The target was a helix-turn-helix domain-containing protein from Francisella, and the starting binder was a nanobody; residues are numbered sequentially along each chain.

Target sequence: MTHRHLTLSNRYCIEELLKLGYSTLQISKKIGYSETTIKKELSRNSIKGKYDADTAQKLYESRRSSNNHKLSDR

Starting nanobody sequence: QVQLQESGGGLVQTGGSLRLSCKASGRTSSLRVMAWSRQAPGKQREFVASIALDYDNSYYSGSVKGRFTVSRDNAKETVYLQMNDLKPEDSAVYYCAAKENYAEWDDLSEYKYWGRGTQVTVSS

Backbone model:
């Protein structure tokens, strides 16, 4: 497992652990990412206070697509 | 085994401000989300705002967005509601609530712990 970007599978796991009441520290230990990474994910990719894995993935993909377009010239 | 105590309510003129506090005590380490709700006489209890305790995220009902701000002081296990530009329709008993998971932040039926409430009265 790499420590780069959270995967969609990771986001489904995060969503379920949140519903079960796991803290951000417990989630970080279960999926193998830092607590900072988990907190950043939840802060950036929640809508109306809710974390939905499919929605979070779309927000992540939108930001990556936007950043790639700013790196034009090829 | 969690107790919530609200404070800061009172009488204020239209356009004024109040700051509510909610202190959680007891076995608070299991809490994940805290929220504010309100209930005016003869009306159903209404979601106002909520805030995550482990990360930076908050959510507001449409009727208070832009006027109210929810915040927290994790060292004191306290959540605040800053209410600006108050209107007569904001008059209600304000209740603090808390839950042990992150599901359905605006569904008041999901909140396990409730305070006794603090009265806010906005005069026209």
């Amino acid at each position: 497992m790499t420590h780069r970007h959270l995967t969609l599978s990771n986001r489904y796991c995060i969503e379920e652990l949140l519903k079960l009441g796991y803290s951000t520290l417990q989630i970080s230990k279960k999926i193998g990412y830092s607590e900072t990474t988990i907190k950043k994910e939840l802060s950036r990719n929640s809508i109306k206070g809710k974390y939905d894995a499919d929605t979070a993935q779309k927000l992540y993909e939108s930001r990556r697509s936007s950043n790639n377009h700013k790196l034009s010239d090829r | 085994q969690v107790q919530l105590q609200e404070s800061g309510g009172g009488l204020v003129q239209t356009g004024g401000s109040l700051r509510l506090s909610c202190k959680a005590s007891g076995r608070t380490s299991s809490l994940r989300v805290m929220a504010w709700s309100r209930q005016a006489p003869g009306k159903q209890r209404e979601f106002v705002a909520s805030i995550a305790l482990d990360y930076d995220n908050s959510y507001y009902s449409g009727s208070v967005k832009g006027r109210f701000t929810v915040s927290r002081d994790n060292a004191k296990e306290t959540v605040y509601l800053q209410m600006n530009d108050l209107k007569p329709e904001d008059s209600a008993v304000y209740y603090c609530a808390a839950k042990e998971n992150y599901a359905e932040w605006d569904d008041l039926s999901e909140y396990k712990y409730w305070g006794r409430g603090t009265q806010v009265t906005v005069s026209s």

All structures and effects on binding described here were computed from modelled interfaces; none was measured by experiment.

Record: substitution set Tyr102→Arg/Ala103→Val, both in CDR3 of the binder. Against the baseline, here the starting nanobody, it was predicted to underperform by a wide margin. In the baseline, Tyr102 lay against target Leu18 and shared a backbone-to-backbone hydrogen bond with it, while Ala103 rested on target Lys19. The model gave no reliable placement for the variant, so its new contacts could not be read. One plausible reason is that a charged arginine suited the greasy Leu18 poorly. The baseline was retained.

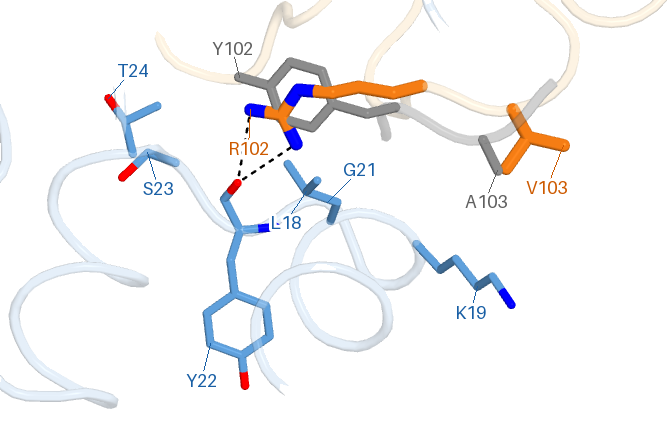
Close-up of Tyr102→Arg/Ala103→Val near target Leu18 and Lys19, with the old side chains in gray, the new ones in orange and the target's residues in blue. Throughout, dashed lines are the polar contacts of just the one model drawn; the text goes by what most predictions agree on, which may be fewer bonds.

If the next candidate, Asp54→Pro/Tyr55→Arg in CDR2, had to be summed up in a word, it would be "worse", and by a large predicted margin. The side chain of Asp54 had hydrogen-bonded to the backbone of target Thr24, and Tyr55 had covered target Lys39 and Leu42. No dependable pose was obtained for the pair. Proline has no side-chain group able to replace the aspartate's hydrogen bond, which may have contributed, although the two replacements were not separated. The baseline stood.

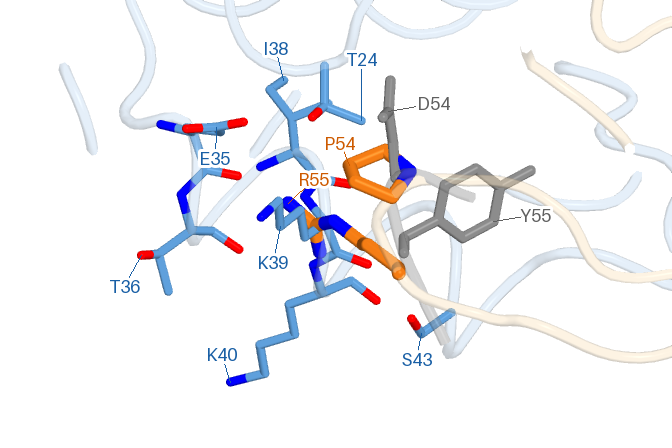
Close-up of Asp54→Pro/Tyr55→Arg, with the variant laid onto the earlier design's pose, near target Thr24 and Lys39.

The predicted grip of the Tyr55→Phe/Asn57→Leu variant on the target was looser than before, though the loss was not among the large ones. Both positions lie in CDR2. Phe55 still covered target Lys39 and Leu42 and also reached Thr24. Asn57, however, had hydrogen-bonded through its side chain to the backbone of target Ser43, whereas Leu57 merely rested against Gly49. The loss of that polar contact probably mattered, since leucine cannot form a side-chain hydrogen bond. The baseline was unchanged.

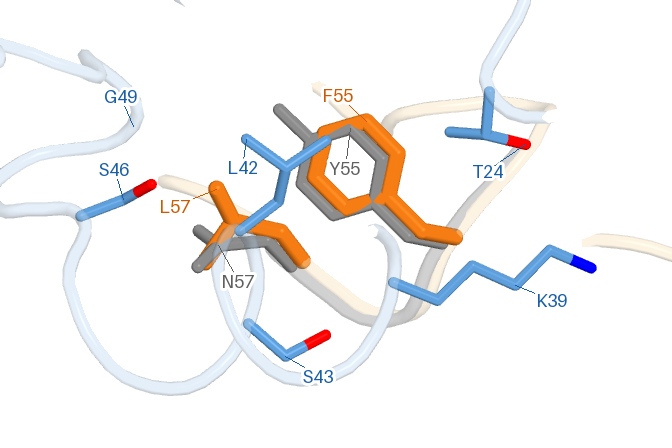
Close-up of Tyr55→Phe/Asn57→Leu near target Lys39, Leu42, Ser43 and Gly49.

Entry type: variant. Change: Asn101→His/Tyr102→Ile, in CDR3. Verdict: strongly destabilizing for binding, as predicted. Asn101 had touched target Lys19 and hydrogen-bonded to its backbone, next to the contacts of Tyr102 with Leu18. The variant could not be placed with confidence, and the old contacts alone did not show which replacement was responsible. The baseline was kept.

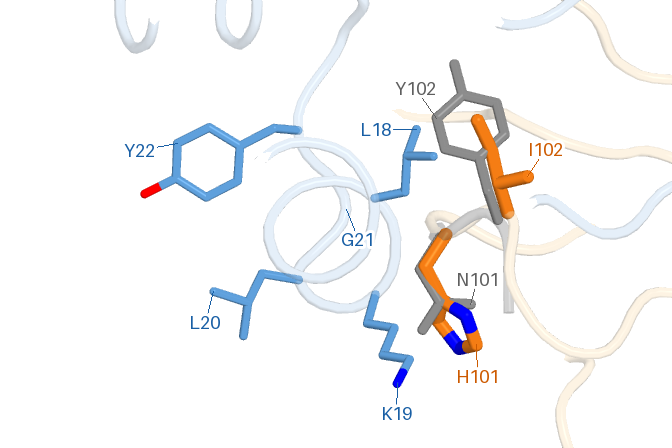
Close-up of Asn101→His/Tyr102→Ile near target Leu18 and Lys19.

It is Asp54→Glu/Asn57→Lys, a pair in CDR2, whose consequences for binding are reported here: binding was predicted to improve. Glu54 kept the side-chain hydrogen bond to the backbone of target Thr24 and additionally touched Ser23. Lys57 exchanged asparagine's bond to the Ser43 backbone for one to the backbone of Ser46, which it also packed against. The longer side chains may simply have reached more of the target, but their separate shares are unknown. This candidate became the baseline.

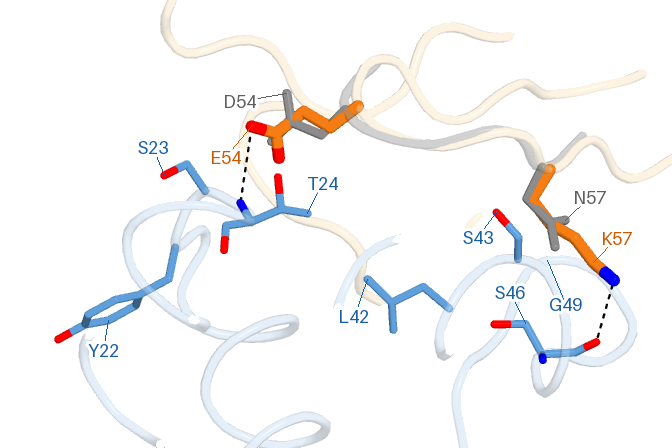
Close-up of Asp54→Glu/Asn57→Lys near target Ser23, Thr24, Ser43 and Ser46.

Record: substitution set Glu100→Asp/Tyr102→Gly, both in CDR3. Against the baseline, it was predicted to outperform. Residue 100 made only marginal contact with target Gly21 before and after. Gly102 gave up the tyrosine's packing on target Leu18 but preserved the backbone-to-backbone hydrogen bond. Elsewhere, Tyr55 gained contact with Ser43, Lys57 gained a hydrogen bond to the Ser43 backbone, and Trp105 reached Ser46; Asn101 lost its bond to the Lys19 backbone. The smaller glycine may have let the neighboring contacts settle differently. The pair was carried forward as the new baseline.

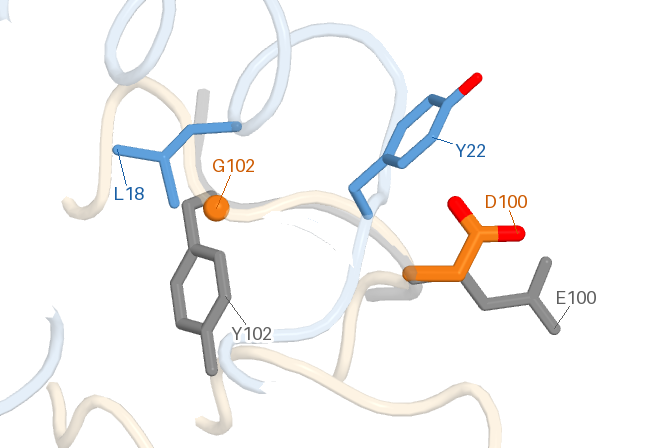
Close-up of Glu100→Asp/Tyr102→Gly near target Leu18 and Tyr22.

If Tyr59→Leu/Glu104→Pro, joining CDR2 and CDR3, had to be summed up in a word, it would be "worse", with a large predicted loss. Leu59 touched the same target residues as the tyrosine, Lys48 and Gly49, and Pro104 still lay against Lys50. Ala103 lost its contact with Lys19, however, and Trp105 its contact with Ser46. Proline's rigidity may have disturbed these two neighbors, but the contacts did not fully account for so large a drop. The baseline remained in place.

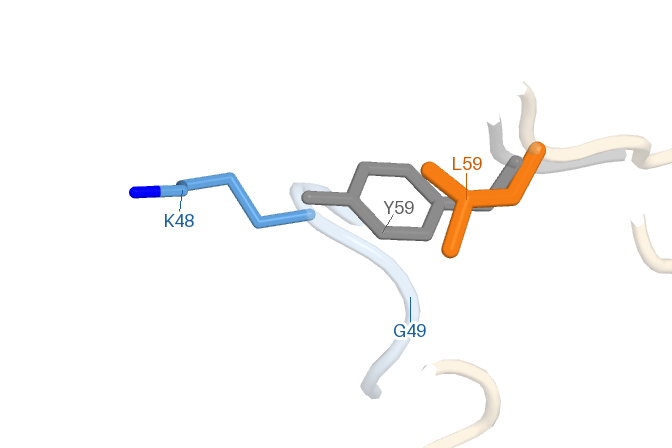
Close-up of Tyr59→Leu near target Lys48 and Gly49.

The predicted grip of the Tyr55→Asn/Asp100→His variant on the target was far looser than before. In the baseline, Tyr55 of CDR2 spread over target Lys39, Leu42 and Ser43, whereas Asp100 of CDR3 scarcely met Gly21. No trustworthy pose emerged. Asparagine is smaller and lacks an aromatic ring, so it probably could not cover the same surface. The baseline was not replaced.

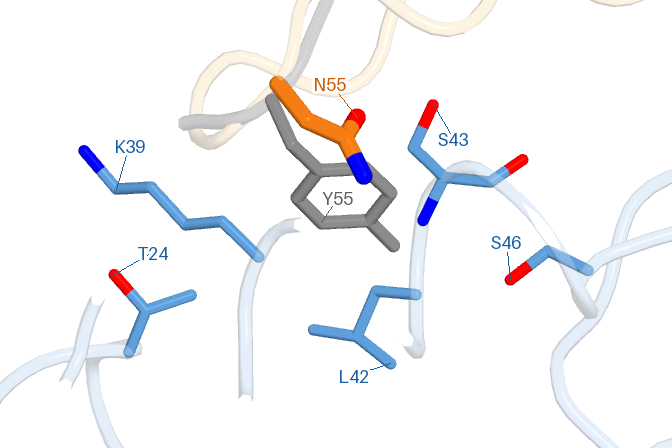
Close-up of Tyr55→Asn, with the variant laid onto the earlier design's pose, near target Lys39, Leu42 and Ser43.

Entry type: variant. Change: Glu54→Arg/Tyr55→Ile, adjacent in CDR2. Verdict: strongly destabilizing for binding, according to the prediction. Glu54 had held the backbone of target Thr24 and touched Ser23, beside the broad contact made by Tyr55. The variant's placement was too uncertain to interpret. Isoleucine is greasy but not aromatic, which suggests that hydrophobicity alone was not enough at position 55, although Arg54 may share the blame. The baseline carried on.

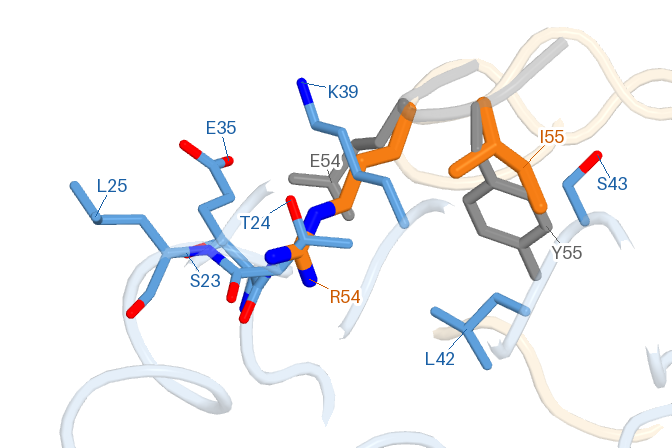
Close-up of Glu54→Arg/Tyr55→Ile, with the variant laid onto the earlier design's pose, near target Ser23, Thr24, Lys39 and Leu42.

It is Tyr55→Ala/Asp100→Glu whose consequences for binding are reported here: binding was predicted to worsen greatly. Alanine removed nearly all of the side chain that had covered target Lys39, Leu42 and Ser43, and no reliable pose resulted. Glu100 merely restored the starting residue at a position with little contact, so the loss of tyrosine was the likelier cause, though this was not isolated. The baseline was unaltered.

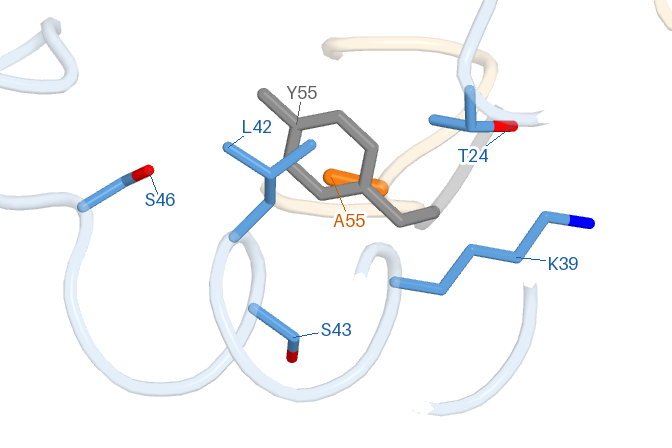
Close-up of Tyr55→Ala, with the variant laid onto the earlier design's pose, near target Lys39, Leu42 and Ser43.

Record: substitution set Tyr59→Met/Gly102→Lys, in CDR2 and CDR3. Against the baseline, it was predicted to underperform severely. Tyr59 had rested on target Lys48 and Gly49, and Gly102 had met Leu18 through its backbone alone. The model did not settle on a credible arrangement. A long, charged lysine may have been hard to accommodate where glycine had sat, but the effect of Met59 could not be separated. The baseline held its place.

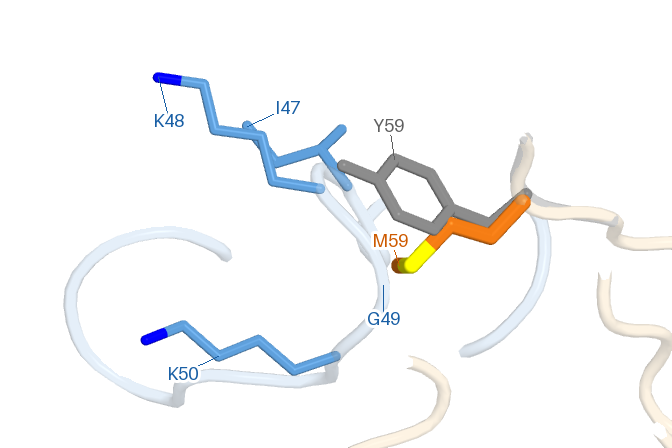
Close-up of Tyr59→Met, with the variant laid onto the earlier design's pose, near target Lys48 and Gly49.

If Tyr59→Trp/Ala103→Glu, again spanning CDR2 and CDR3, had to be summed up in a word, it would be "worse", by a large predicted margin. Trp59 kept an aromatic ring near target Lys48 and Gly49, and Glu103 offered a negative charge near Lys19, yet no confident placement followed. Both new side chains were larger than the old, so crowding is a possible explanation. The baseline stayed as it was.

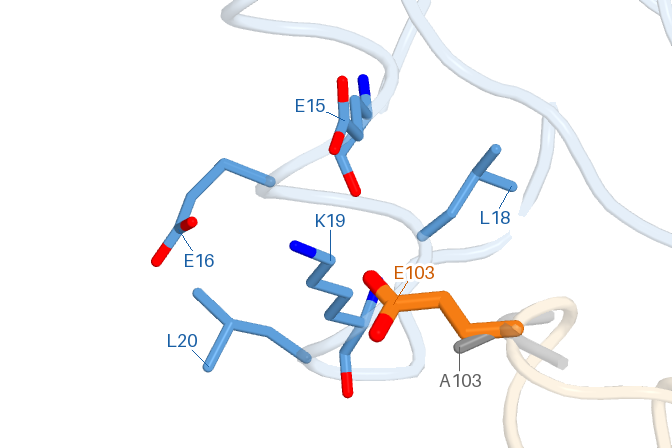
Close-up of Ala103→Glu, with the variant laid onto the earlier design's pose, near target Leu18 and Lys19.

The predicted grip of the Glu54→Gln/Asp106→Ser variant on the target was tighter than before. Gln54, in CDR2, retained contact with target Ser23 and Thr24 and the hydrogen bond to the Thr24 backbone, and added one to the Thr24 side chain. Ser106, in CDR3, only grazed Gly49, where the aspartate had grazed Lys48 and Gly49. The extra hydrogen bond may explain the gain, though the serine's share is unresolved. This candidate became the baseline.

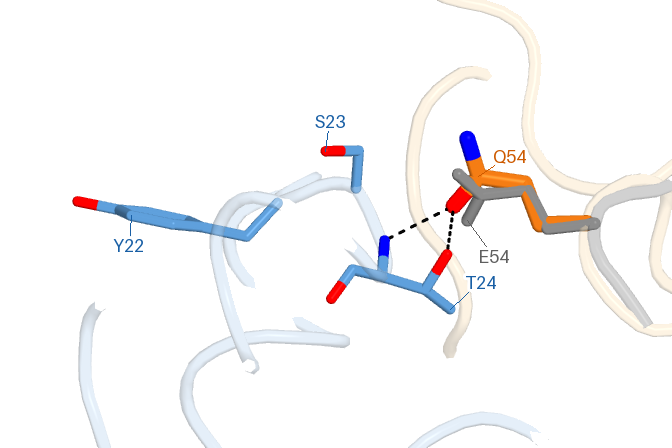
Close-up of Glu54→Gln near target Ser23 and Thr24.

Entry type: variant. Change: Tyr55→Asp/Tyr59→His, both in CDR2. Verdict: strongly destabilizing for binding, as modelled. The two tyrosines had covered neighboring patches, Tyr55 on target Lys39, Leu42 and Ser43, and Tyr59 on Lys48 and Gly49. No pose could be trusted. Aspartate's charge might have appealed to Lys39, but its small, polar side chain probably could not replace tyrosine's coverage of Leu42. The baseline was preserved.

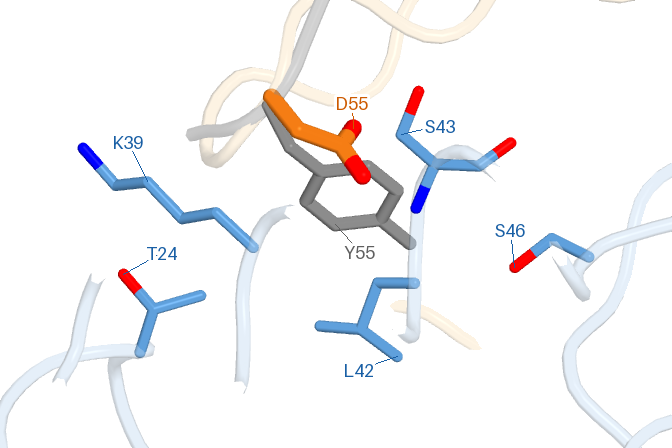
Close-up of Tyr55→Asp, with the variant laid onto the earlier design's pose, near target Lys39, Leu42 and Ser43.

It is Gln54→Tyr/Gly102→Phe, in CDR2 and CDR3, whose consequences for binding are reported here: binding was predicted to worsen greatly. Gln54 had hydrogen-bonded to both the backbone and side chain of target Thr24, and Gly102 had kept its backbone link to Leu18. The variant yielded no dependable pose. Two bulky aromatic rings in place of a slender side chain and none at all may have crowded the interface. The baseline was left intact.

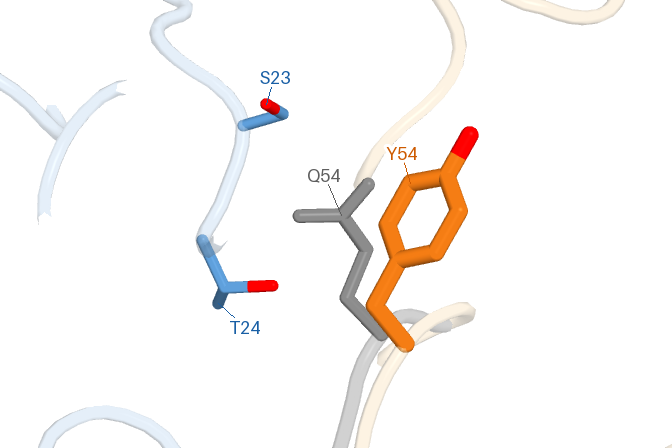
Close-up of Gln54→Tyr, with the variant laid onto the earlier design's pose, near target Ser23 and Thr24.

Record: substitution set Lys57→Leu/Asn101→Gln, in CDR2 and CDR3. Against the baseline, it was predicted to underperform by a wide margin. Lys57 had hydrogen-bonded to the backbones of target Ser43 and Ser46, and Asn101 had touched Lys19. The variant had no confident placement. Leucine could not have supplied the lysine's hydrogen bonds, a likely but unisolated cause. The baseline was not displaced.

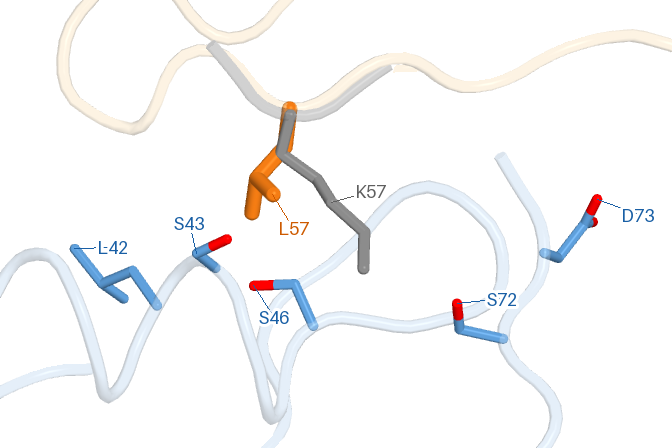
Close-up of Lys57→Leu, with the variant laid onto the earlier design's pose, near target Ser43 and Ser46.

The best design overall was therefore the candidate that introduced Gln54 and Ser106, which also carried Lys57, Asp100 and Gly102. It was predicted to bind far better than the starting nanobody.

Final nanobody sequence: QVQLQESGGGLVQTGGSLRLSCKASGRTSSLRVMAWSRQAPGKQREFVASIALQYDKSYYSGSVKGRFTVSRDNAKETVYLQMNDLKPEDSAVYYCAAKDNGAEWSDLSEYKYWGRGTQVTVSS

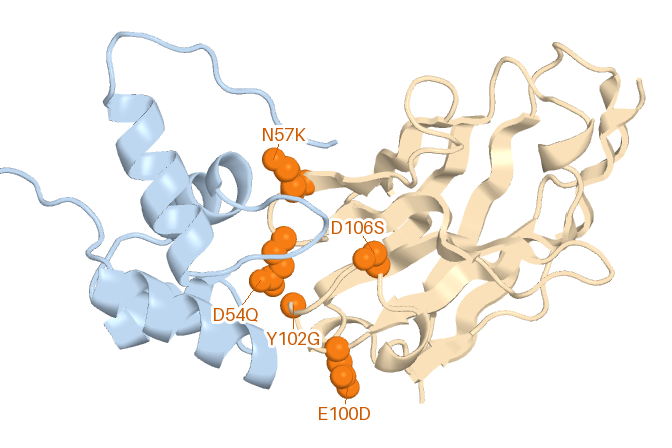
The whole final complex, with the target in pale blue, the binder in pale orange and the side chains that differ from the start shown as orange spheres.

Taken together, the predictions favor a binder whose CDR2 carries much of the interface. Position 55 wants tyrosine, spread over target Lys39, Leu42 and Ser43: every replacement tried there accompanied a loss, the mildest with phenylalanine, although a partner always changed too. Position 54 favors a side chain that can hydrogen-bond to Thr24, with glutamine in the best design; proline, arginine and tyrosine all appeared in losing pairs. Position 57 favors a polar side chain that reaches the backbones of Ser43 and Ser46, as lysine does, and leucine is best avoided. Tyrosine is the safest choice at position 59, against Lys48 and Gly49, since leucine, methionine, tryptophan and histidine all came with large losses, none of them isolated.

In CDR3, glycine is favored at position 102, where the backbone link to Leu18 persisted without a side chain; the bulkier replacements tried all accompanied losses. Asn101 and the small Ala103, both near Lys19, are best kept, as is Glu104 beside Lys50, though the evidence for each comes only from paired replacements. Arg32 and Trp105 were never varied, so their contacts with Gly21 and Ser23, and with Ser46 and Gly49, are reasonable to retain but untested. Positions 100 and 106 made little contact, and their changes to aspartate and serine arrived in winning pairs, so their own contributions remain open.